# Designing a minibinder against an EFR1 family ferrodoxin

The target, an EFR1 family ferrodoxin from Selenomonadaceae: MVIYFSATGTNKYVAQELAKATGEAMLPLKDLVRNNKYDIKIADGENLGIVVPTYWEGLPSILLDYLEKVRFEFAGSNHYCYFVATYGCDYGNILSTAQKEFSKVGVHFDSLYAARFVDNWSPMFYLKDASRNRCAEENGEAETRRIVQQVLCKEKGHTMPNQ

The starting binder, 87 residues long: PSEEEARQAFLGMGMTQNGFEAHMLLAQAREKYKGKNSKKALARLKRIKKLYRKAMVRVEMADGVIPEEALKEVLSYLAQIKEILAQ

Backbone model:
């Protein structure tokens, strides 16, 4: 399953590409919250993916609030757990923060990824030049394709240093 | 970046004006209590962070427009942050 939060559509795009490639179900975090879905069962052989934006204060507050209530139940031992943060300029310490917060609910990520989406997501980088904006979108798509391949291979031990 | 540049960046991330105000109040709190290790200062910052998070959950749950009842809650949380900062 791919649990995602998306304000502008970027994280939905990343989750869609992952779901298409892996055959995983997509679960919008807003819907999990609205429907009071706090018991999450991961079947044997099923992956758990988390896809969220990087905010200035780190993880989205909706995710932190959800983690205070959620129970993840893993059936068997054959799982691949991964985290993807999207960012514009800087992802800071979001990967180490995510692992720390998810450890509290019994989730250890096999790999943590950060995907850069520049120029379309920041007014400072929303540019006068449409061709430059198109190049930035293509960079985010290429970052997504790379992460999709790493997830398909179930790459373990991948992370990025704090910024 | 200027306050207006920061506002436009925040709105570009799909946050509301109320989300930007919450962010600015948290930034003020972090600056006010920077380097302060008293029990009172730590408790105040912890309370502000909790109020910030409650406000931002409502902002993040919104689909473009914050519903009236959720907006009342957001404004109440922001007012409580301002009250703590005034102490």
């Amino acid at each position: 399953m791919v649990i995602y939060f998306s304000a502008t559509g970027t994280n939905k795009y990343v989750a869609q590409e992952l779901a298409k490639a892996t055959g995983e179900a997509m679960l919008p975090l807003k819907d999990l919250v609205r429907n009071n879905k706090y018991d999450i069962k991961i079947a044997d052989g099923e992956n758990l993916g988390i896809v969220v934006p990087t905010y200035w204060e780190g993880l989205p507050s909706i995710l932190l609030d959800y983690l205070e209530k959620v129970r993840f139940e893993f059936a068997g031992s054959n799982h691949y757990c991964y985290f993807v943060a999207t960012y514009g300029c800087d992802y800071g310490n979001i990967l180490s923060t995510a692992q720390k917060e998810f450890s509290k609910v019994g989730v250890h990520f096999d790999s943590l990824y950060a995907a850069r989406f520049v120029d379309n997501w920041s007014p400072m980088f929303y540019l006068k030049d449409a061709s430059r904006n198109r190049c930035a979108e293509e960079n985010g798509e290429a970052e997504t394709r790379r992460i999709v391949q790493q997830v398909l291979c179930k790459e373990k031990g991948h992370t990025m240093p704090n910024q | 970046p200027s306050e207006e540049e920061a506002r436009q960046a925040f709105l570009g991330m799909g946050m509301t004006q109320n989300g930007f105000e919450a962010h600015m109040l948290l930034a003020q709190a972090r600056e006010k209590y920077k380097g302060k290790n008293s029990k009172k200062a730590l408790a105040r910052l912890k309370r502000i962070k909790k109020l910030y998070r409650k406000a931002m959950v409502r902002v993040e749950m919104a689909d473009g427009v914050i519903p009236e009842e959720a907006l009342k809650e957001v404004l109440s949380y922001l007012a409580q942050i301002k009250e703590i900062l005034a102490q």

The site combines a target loop bearing Y55, W56, E57 and P60 with helical stretches bearing K30, V33, R34 and S61 to E68, and F5 on a strand. The binder's first two helices mainly face the loop, while its third helix and the following loop reach the rest.

Every structure and outcome here is a computer prediction, not a measurement. Each step mutates the working design, the best binder so far.

## Step 1: M15I/V57E/E60H

Q: Suppose we introduce M15I/V57E/E60H. What happens to predicted binding?

A: It falls sharply, and no reliable pose emerges. Binder M15 lay against target Y55, and binder V57 against target S61 and D65. Binder E60 hydrogen-bonded to the backbone of target S61 and I62. Losing that carboxylate, or placing a new one beside target D65, could each be costly.

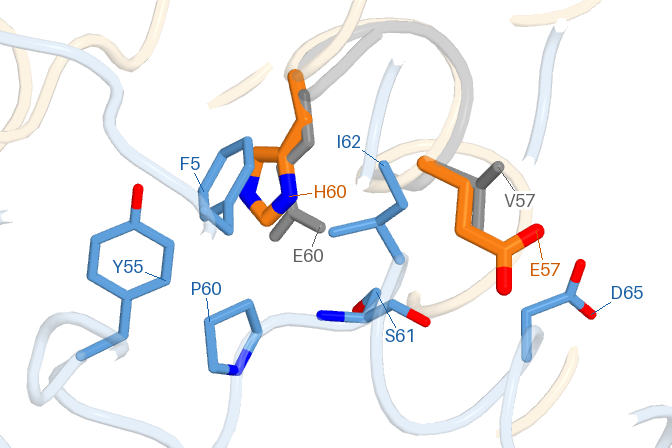
E60H and V57E laid onto the earlier pose near target S61, I62 and D65, with old side chains gray, new ones orange and target residues blue. Here and below, any dashes link polar atoms that lie close in one sampled model; the description keeps to bonds found in a majority of the models.

## Step 2: R30F/M56L/A62V

Q: Hypothetically, would R30F/M56L/A62V make predicted binding worse or better?

A: Far worse, with no trustworthy pose. Binder R30 formed a salt bridge with target E57, which phenylalanine cannot do. Binder M56 only grazed target S61, and binder A62 made a backbone hydrogen bond to target K30. The bridge is a plausible but unproven cause.

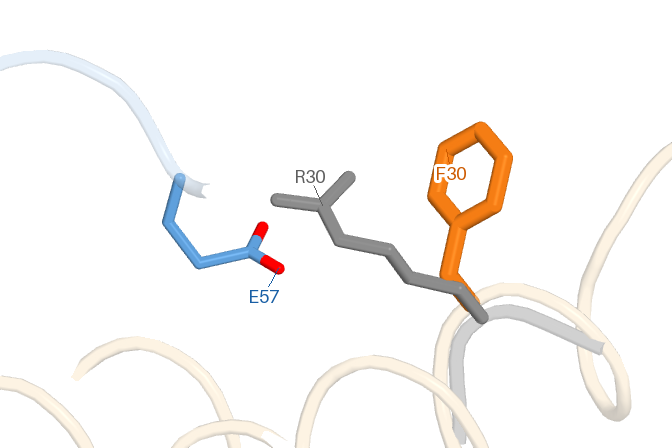
R30F laid onto the earlier pose beside target E57.

## Step 3: A27Q

Q: Is the A27Q variant a poorer predicted binder than the working design?

A: No, a better one. The alanine in binder helix 2 made no lasting contact. Glutamine is longer and donates a hydrogen bond to target E57, which probably explains the gain. A27Q is carried forward.

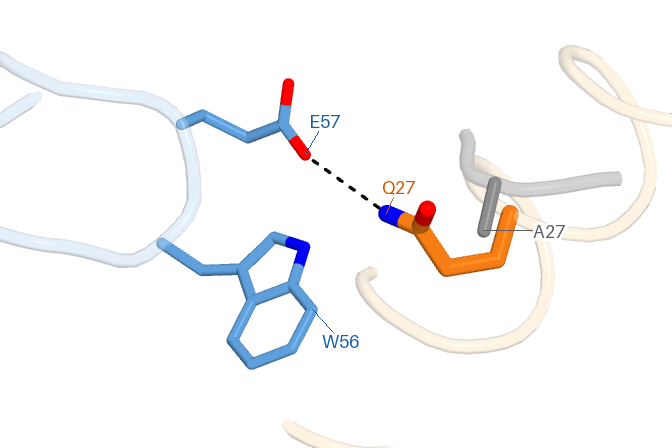
A27Q beside target W56 and E57.

## Step 4: G12R

Q: Is the G12R variant predicted to be the better binder here?

A: No, it is predicted comparable. The glycine in binder helix 1 skims target T8 and W121, and arginine merely skims T8, N120 and P123. It finds no firm partner and is not kept.

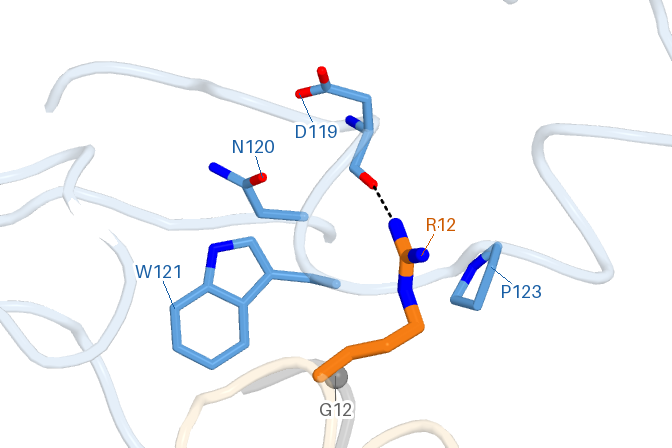
G12R near target D119, N120, W121 and P123.

## Step 5: E5Q/L26D/A62L

Q: If we make E5Q/L26D/A62L, how does predicted binding respond?

A: It decreases. Binder L26 rested against target E57, and aspartate puts a like charge there, probably repelling it. Binder position 5 stays out of contact, and 62 keeps its backbone bond. The pose moves: binder F20 gains target W56, but binder M15 leaves target Y55 and binder D63 loses its bridge to target K30.

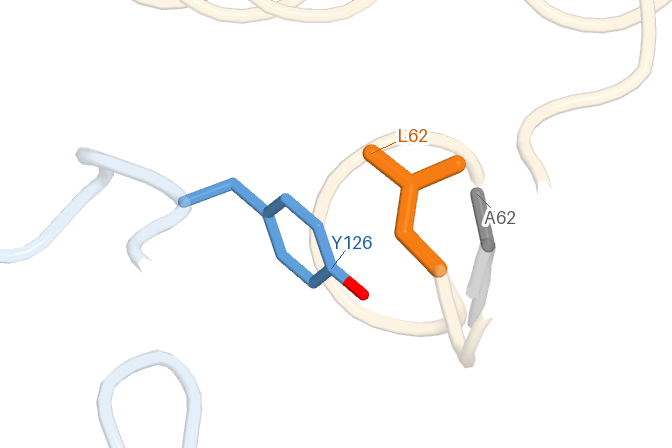
A62L with target Y126.

## Step 6: M56L/V57I/D63E

Q: Would M56L/V57I/D63E be expected to weaken or strengthen binding?

A: Weaken it. Binder position 56 still grazes target S61, 57 still meets target S61 and D65, and E63 keeps the salt bridges to target K30 and R34, adding some packing with the lysine. These contacts do not explain the loss.

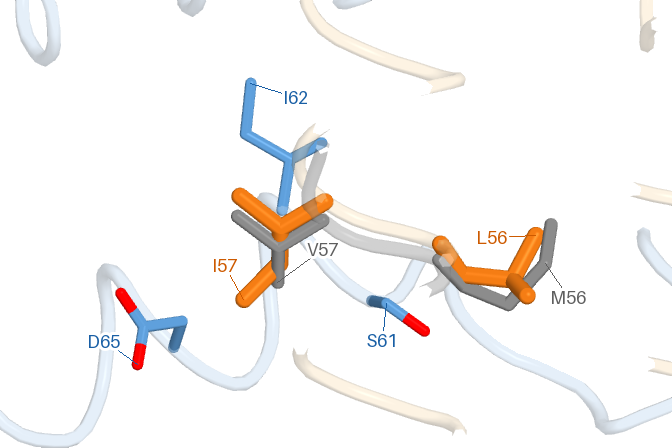
V57I and M56L near target S61, I62 and D65.

## Step 7: I48V

Q: Does I48V give a poorer predicted binder than the working design?

A: No, a roughly equivalent one. Neither side chain at this position in binder helix 3 holds a contact with the target, so trimming a methyl group apparently matters little. The isoleucine stays.

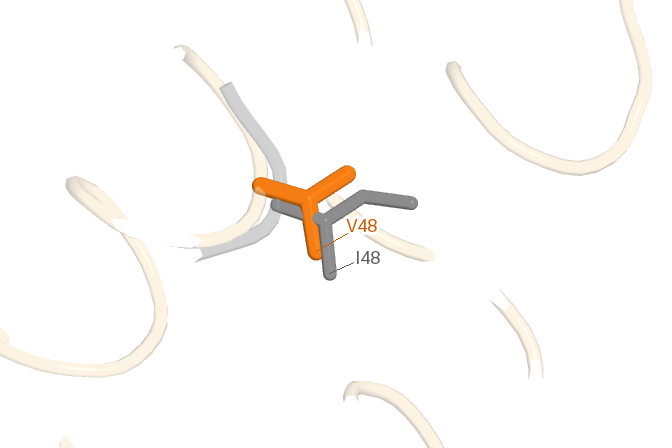
I48V, with no target residue close enough to draw.

## Step 8: A6L/M15L/H23F

Q: Is A6L/M15L/H23F predicted to be the better binder?

A: Yes, predicted better. Binder L6 reaches target W56, where alanine had no stable contact in the working design. Binder L15 keeps methionine's place against target Y55. Binder F23 touches target E57 as well as W56, which histidine already met. More nonpolar surface around the tryptophan plausibly helps, though the credit cannot be divided. All three mutations are carried forward.

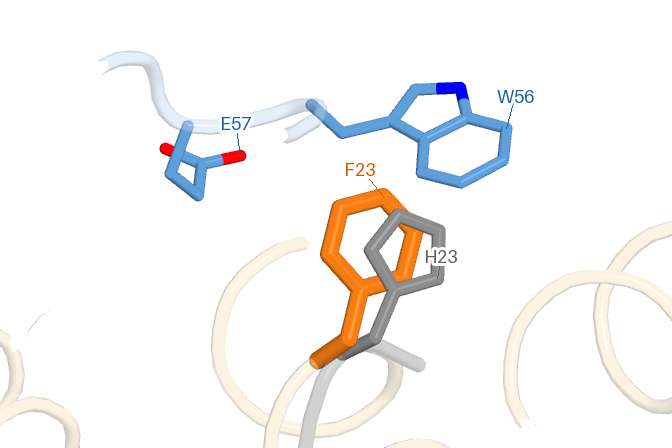
H23F beside target W56 and E57.

## Step 9: L26R/Q27R/E60D

Q: Suppose we introduce L26R/Q27R/E60D. What happens to predicted binding?

A: It decreases. Arginines might seem suited to target E57, yet binder R26 only brushes it and R27 loses glutamine's hydrogen bond. The shorter binder D60 retains its bonds to the target backbone but no longer nestles against target Y55, P60 and S61. Binder M13 also leaves target W56.

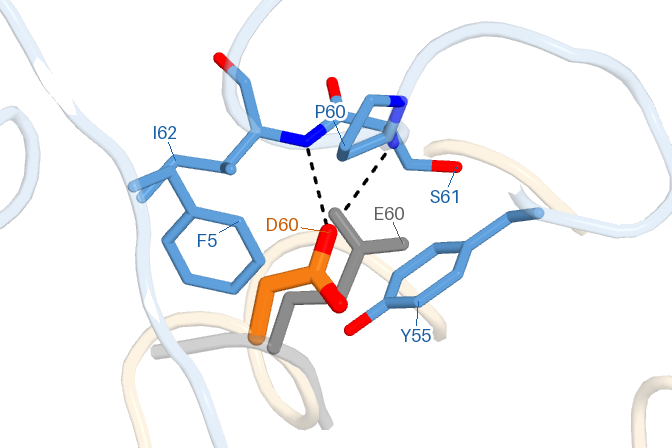
E60D among target F5, Y55, P60, S61 and I62.

## Step 10: F10L/F23Q/E60D

Q: Hypothetically, would F10L/F23Q/E60D make the modelled binding worse or better?

A: Much worse. Binder L10 loses phenylalanine's contact with target W56, and binder Q23 keeps W56 but loses target E57. Binder D60 again packs less, despite a new hydrogen bond to target Y55. The pose shifts, taking binder L6 and M13 off the tryptophan, and new contacts from binder R53 and M56 apparently cannot compensate.

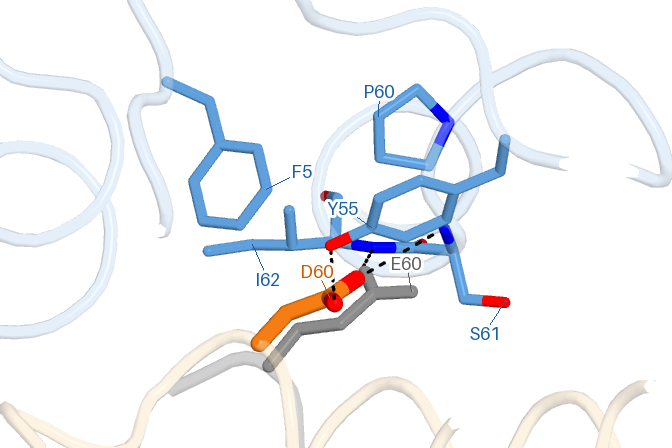
E60D with target F5, Y55, P60, S61 and I62.

## Step 11: F10L/Y52E/M61E

Q: Is F10L/Y52E/M61E a poorer predicted binder than the working design?

A: Yes, far poorer, and its placement is uncertain. Binder F10 lay against target W56, binder Y52 against target E57, and binder M61 among target K30, V33, R34 and I62. The new glutamates would put charge beside an acid and into a partly nonpolar niche, and either could hurt.

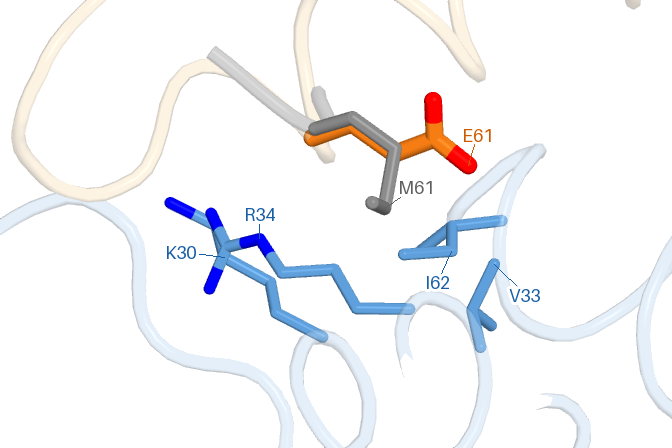
M61E laid onto the earlier pose near target K30, V33, R34 and I62.

## Step 12: F23L

Q: Is the F23L variant predicted to bind better?

A: No, far worse. Leucine still touches target W56 but misses E57, and binder Q27 loses its hydrogen bond to that glutamate. Binder R53 trades target S61 for contacts with L64 and D65. This lone mutation suggests that the phenyl ring matters, perhaps by spanning both loop residues and steadying its neighbour.

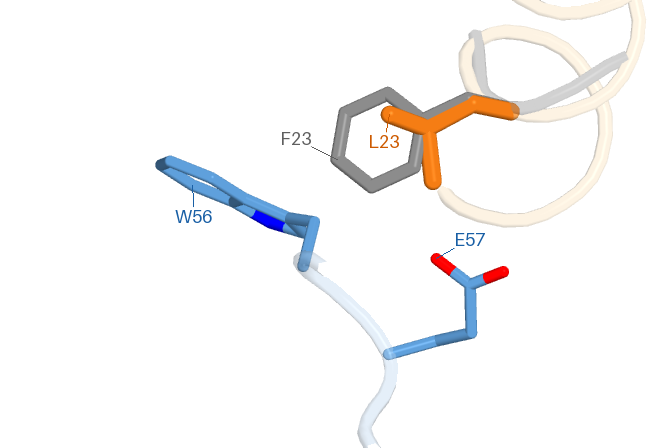
F23L beside target W56 and E57.

## Step 13: F10W/G12S/M61D

Q: What does F10W/G12S/M61D do to predicted binding?

A: It drops steeply, leaving no dependable pose. Tryptophan adds bulk where binder F10 met target W56, and serine replaces a peripheral glycine. Aspartate, like glutamate before it, may suit target V33 and I62 poorly compared with binder M61, though neither acid is tested alone.

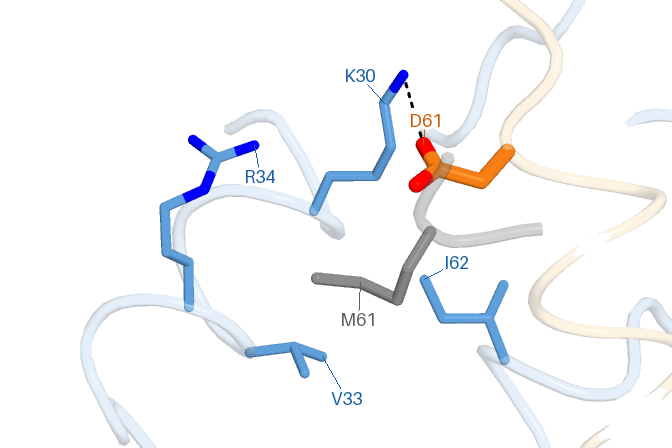
M61D near target K30, V33, R34 and I62.

## Step 14: E5A/A9R/E60Y

Q: Would E5A/A9R/E60Y make predicted binding worse or better?

A: Far worse, with no convincing pose. Binder E5 had no regular partner, but binder A9 sat against target W56, where arginine may not fit. Tyrosine replaces the binder E60 carboxylate that bonded to the target backbone with a bulky, neutral ring.

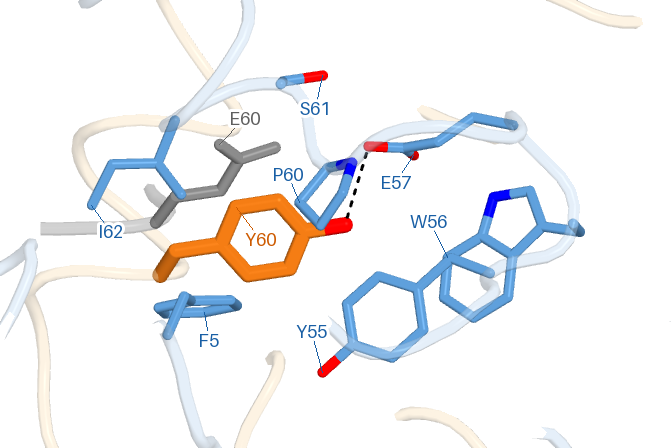
E60Y laid onto the earlier pose near target F5, Y55, P60, S61 and I62.

## Step 15: A9V/L15Y/F23Y

Q: Is A9V/L15Y/F23Y expected to bind more poorly than the working design?

A: Yes, much more poorly. Binder V9 meets target W121 and Y126 instead of W56. Binder Y15 keeps target Y55, and binder Y23 keeps target W56 and E57. Crowding or poorly placed hydroxyls are possible, but the contacts hardly explain so large a drop.

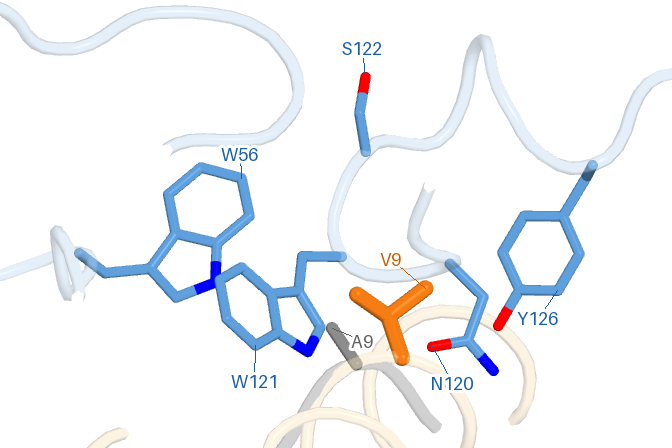
A9V near target W56, W121 and Y126.

## Step 16: F10Y/N18P/R30K

Q: Is F10Y/N18P/R30K predicted to be the better binder here?

A: Yes, predicted better. Binder Y10 still lies against target W56, and binder K30 preserves the salt bridge to target E57. Position 18, in binder helix 2, makes no lasting contact as asparagine or proline. The unchanged partners leave the gain unexplained. All three mutations are carried forward.

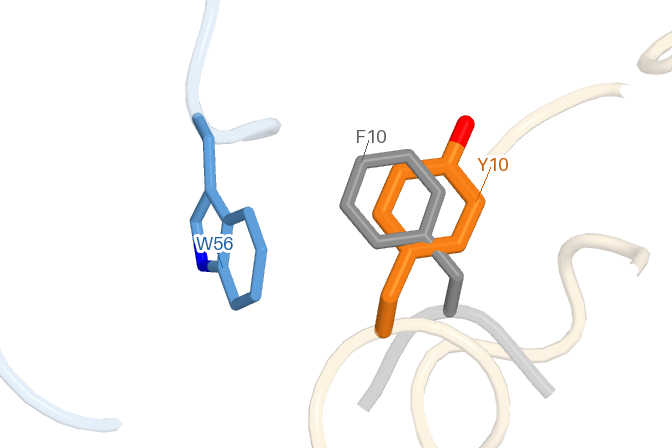
F10Y beside target W56.

## Step 17: L26M/E60R/D63Y

Q: Suppose we introduce L26M/E60R/D63Y. How does predicted binding change?

A: It falls sharply, and the model cannot settle on a pose. Methionine is a modest change from binder L26 beside target E57. Arginine, however, cannot accept backbone hydrogen bonds as binder E60 did, and tyrosine cannot replace binder D63's salt bridges to target K30 and R34.

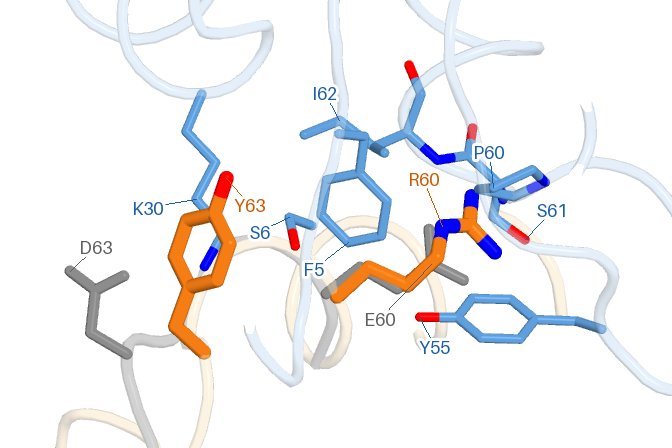
E60R and D63Y laid onto the earlier pose near target K30, Y55, S61 and I62.

## Step 18: Y10F/L15P/Y52G

Q: Hypothetically, would Y10F/L15P/Y52G worsen or improve predicted binding?

A: Worsen it greatly. Binder F10 retains target W56, but P15 loses target Y55 and G52 loses target E57. Proline and glycine may also disturb the binder's backbone. As the pose moves, binder A9, M13 and L26 lose contacts with the target loop, although binder R53 gains bonds to target L64 and D65.

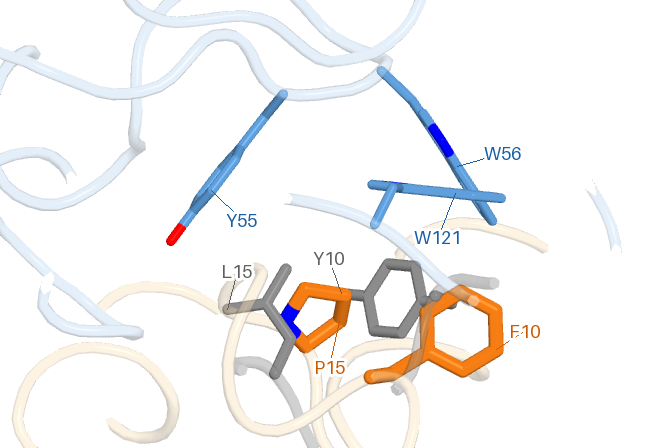
Y10F and L15P near target Y55, W56 and W121.

## What this target wants

The best design comes from step 16 and carries A6L/F10Y/M15L/N18P/H23F/A27Q/R30K. It is predicted to bind far better than the start, with a confidently modelled interface.

Its sequence: PSEEELRQAYLGMGLTQPGFEAFMLLQQAKEKYKGKNSKKALARLKRIKKLYRKAMVRVEMADGVIPEEALKEVLSYLAQIKEILAQ

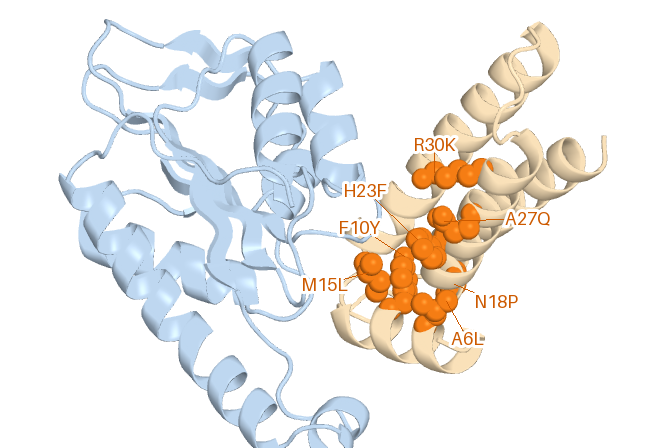
The final complex, with the target pale blue, the binder pale orange and side chains that differ from the start as orange spheres.

The predictions favor a largely nonpolar cradle for target Y55 and W56, built from binder L6, a small A9, an aromatic Y10, M13, L15 and F23. Around target E57, they favor packing from binder F23, L26 and Y52, a hydrogen bond from Q27 and a positive charge at binder position 30. Only Q27 and F23 have their benefit shown by single mutations.

Across the rest of the site, they favor keeping binder E60 against the backbone of target S61 and I62, binder M61 beside target V33 and I62, and binder D63 paired with target K30 and R34. Binder V57 and R53 complete this face, the latter bridging to target E68.

The predictions argue against leucine at binder position 23. Less certainly, since these mutations come in groups, they disfavor acids at binder positions 26, 52, 57 and 61, larger residues at 9, and replacing E60, even with aspartate.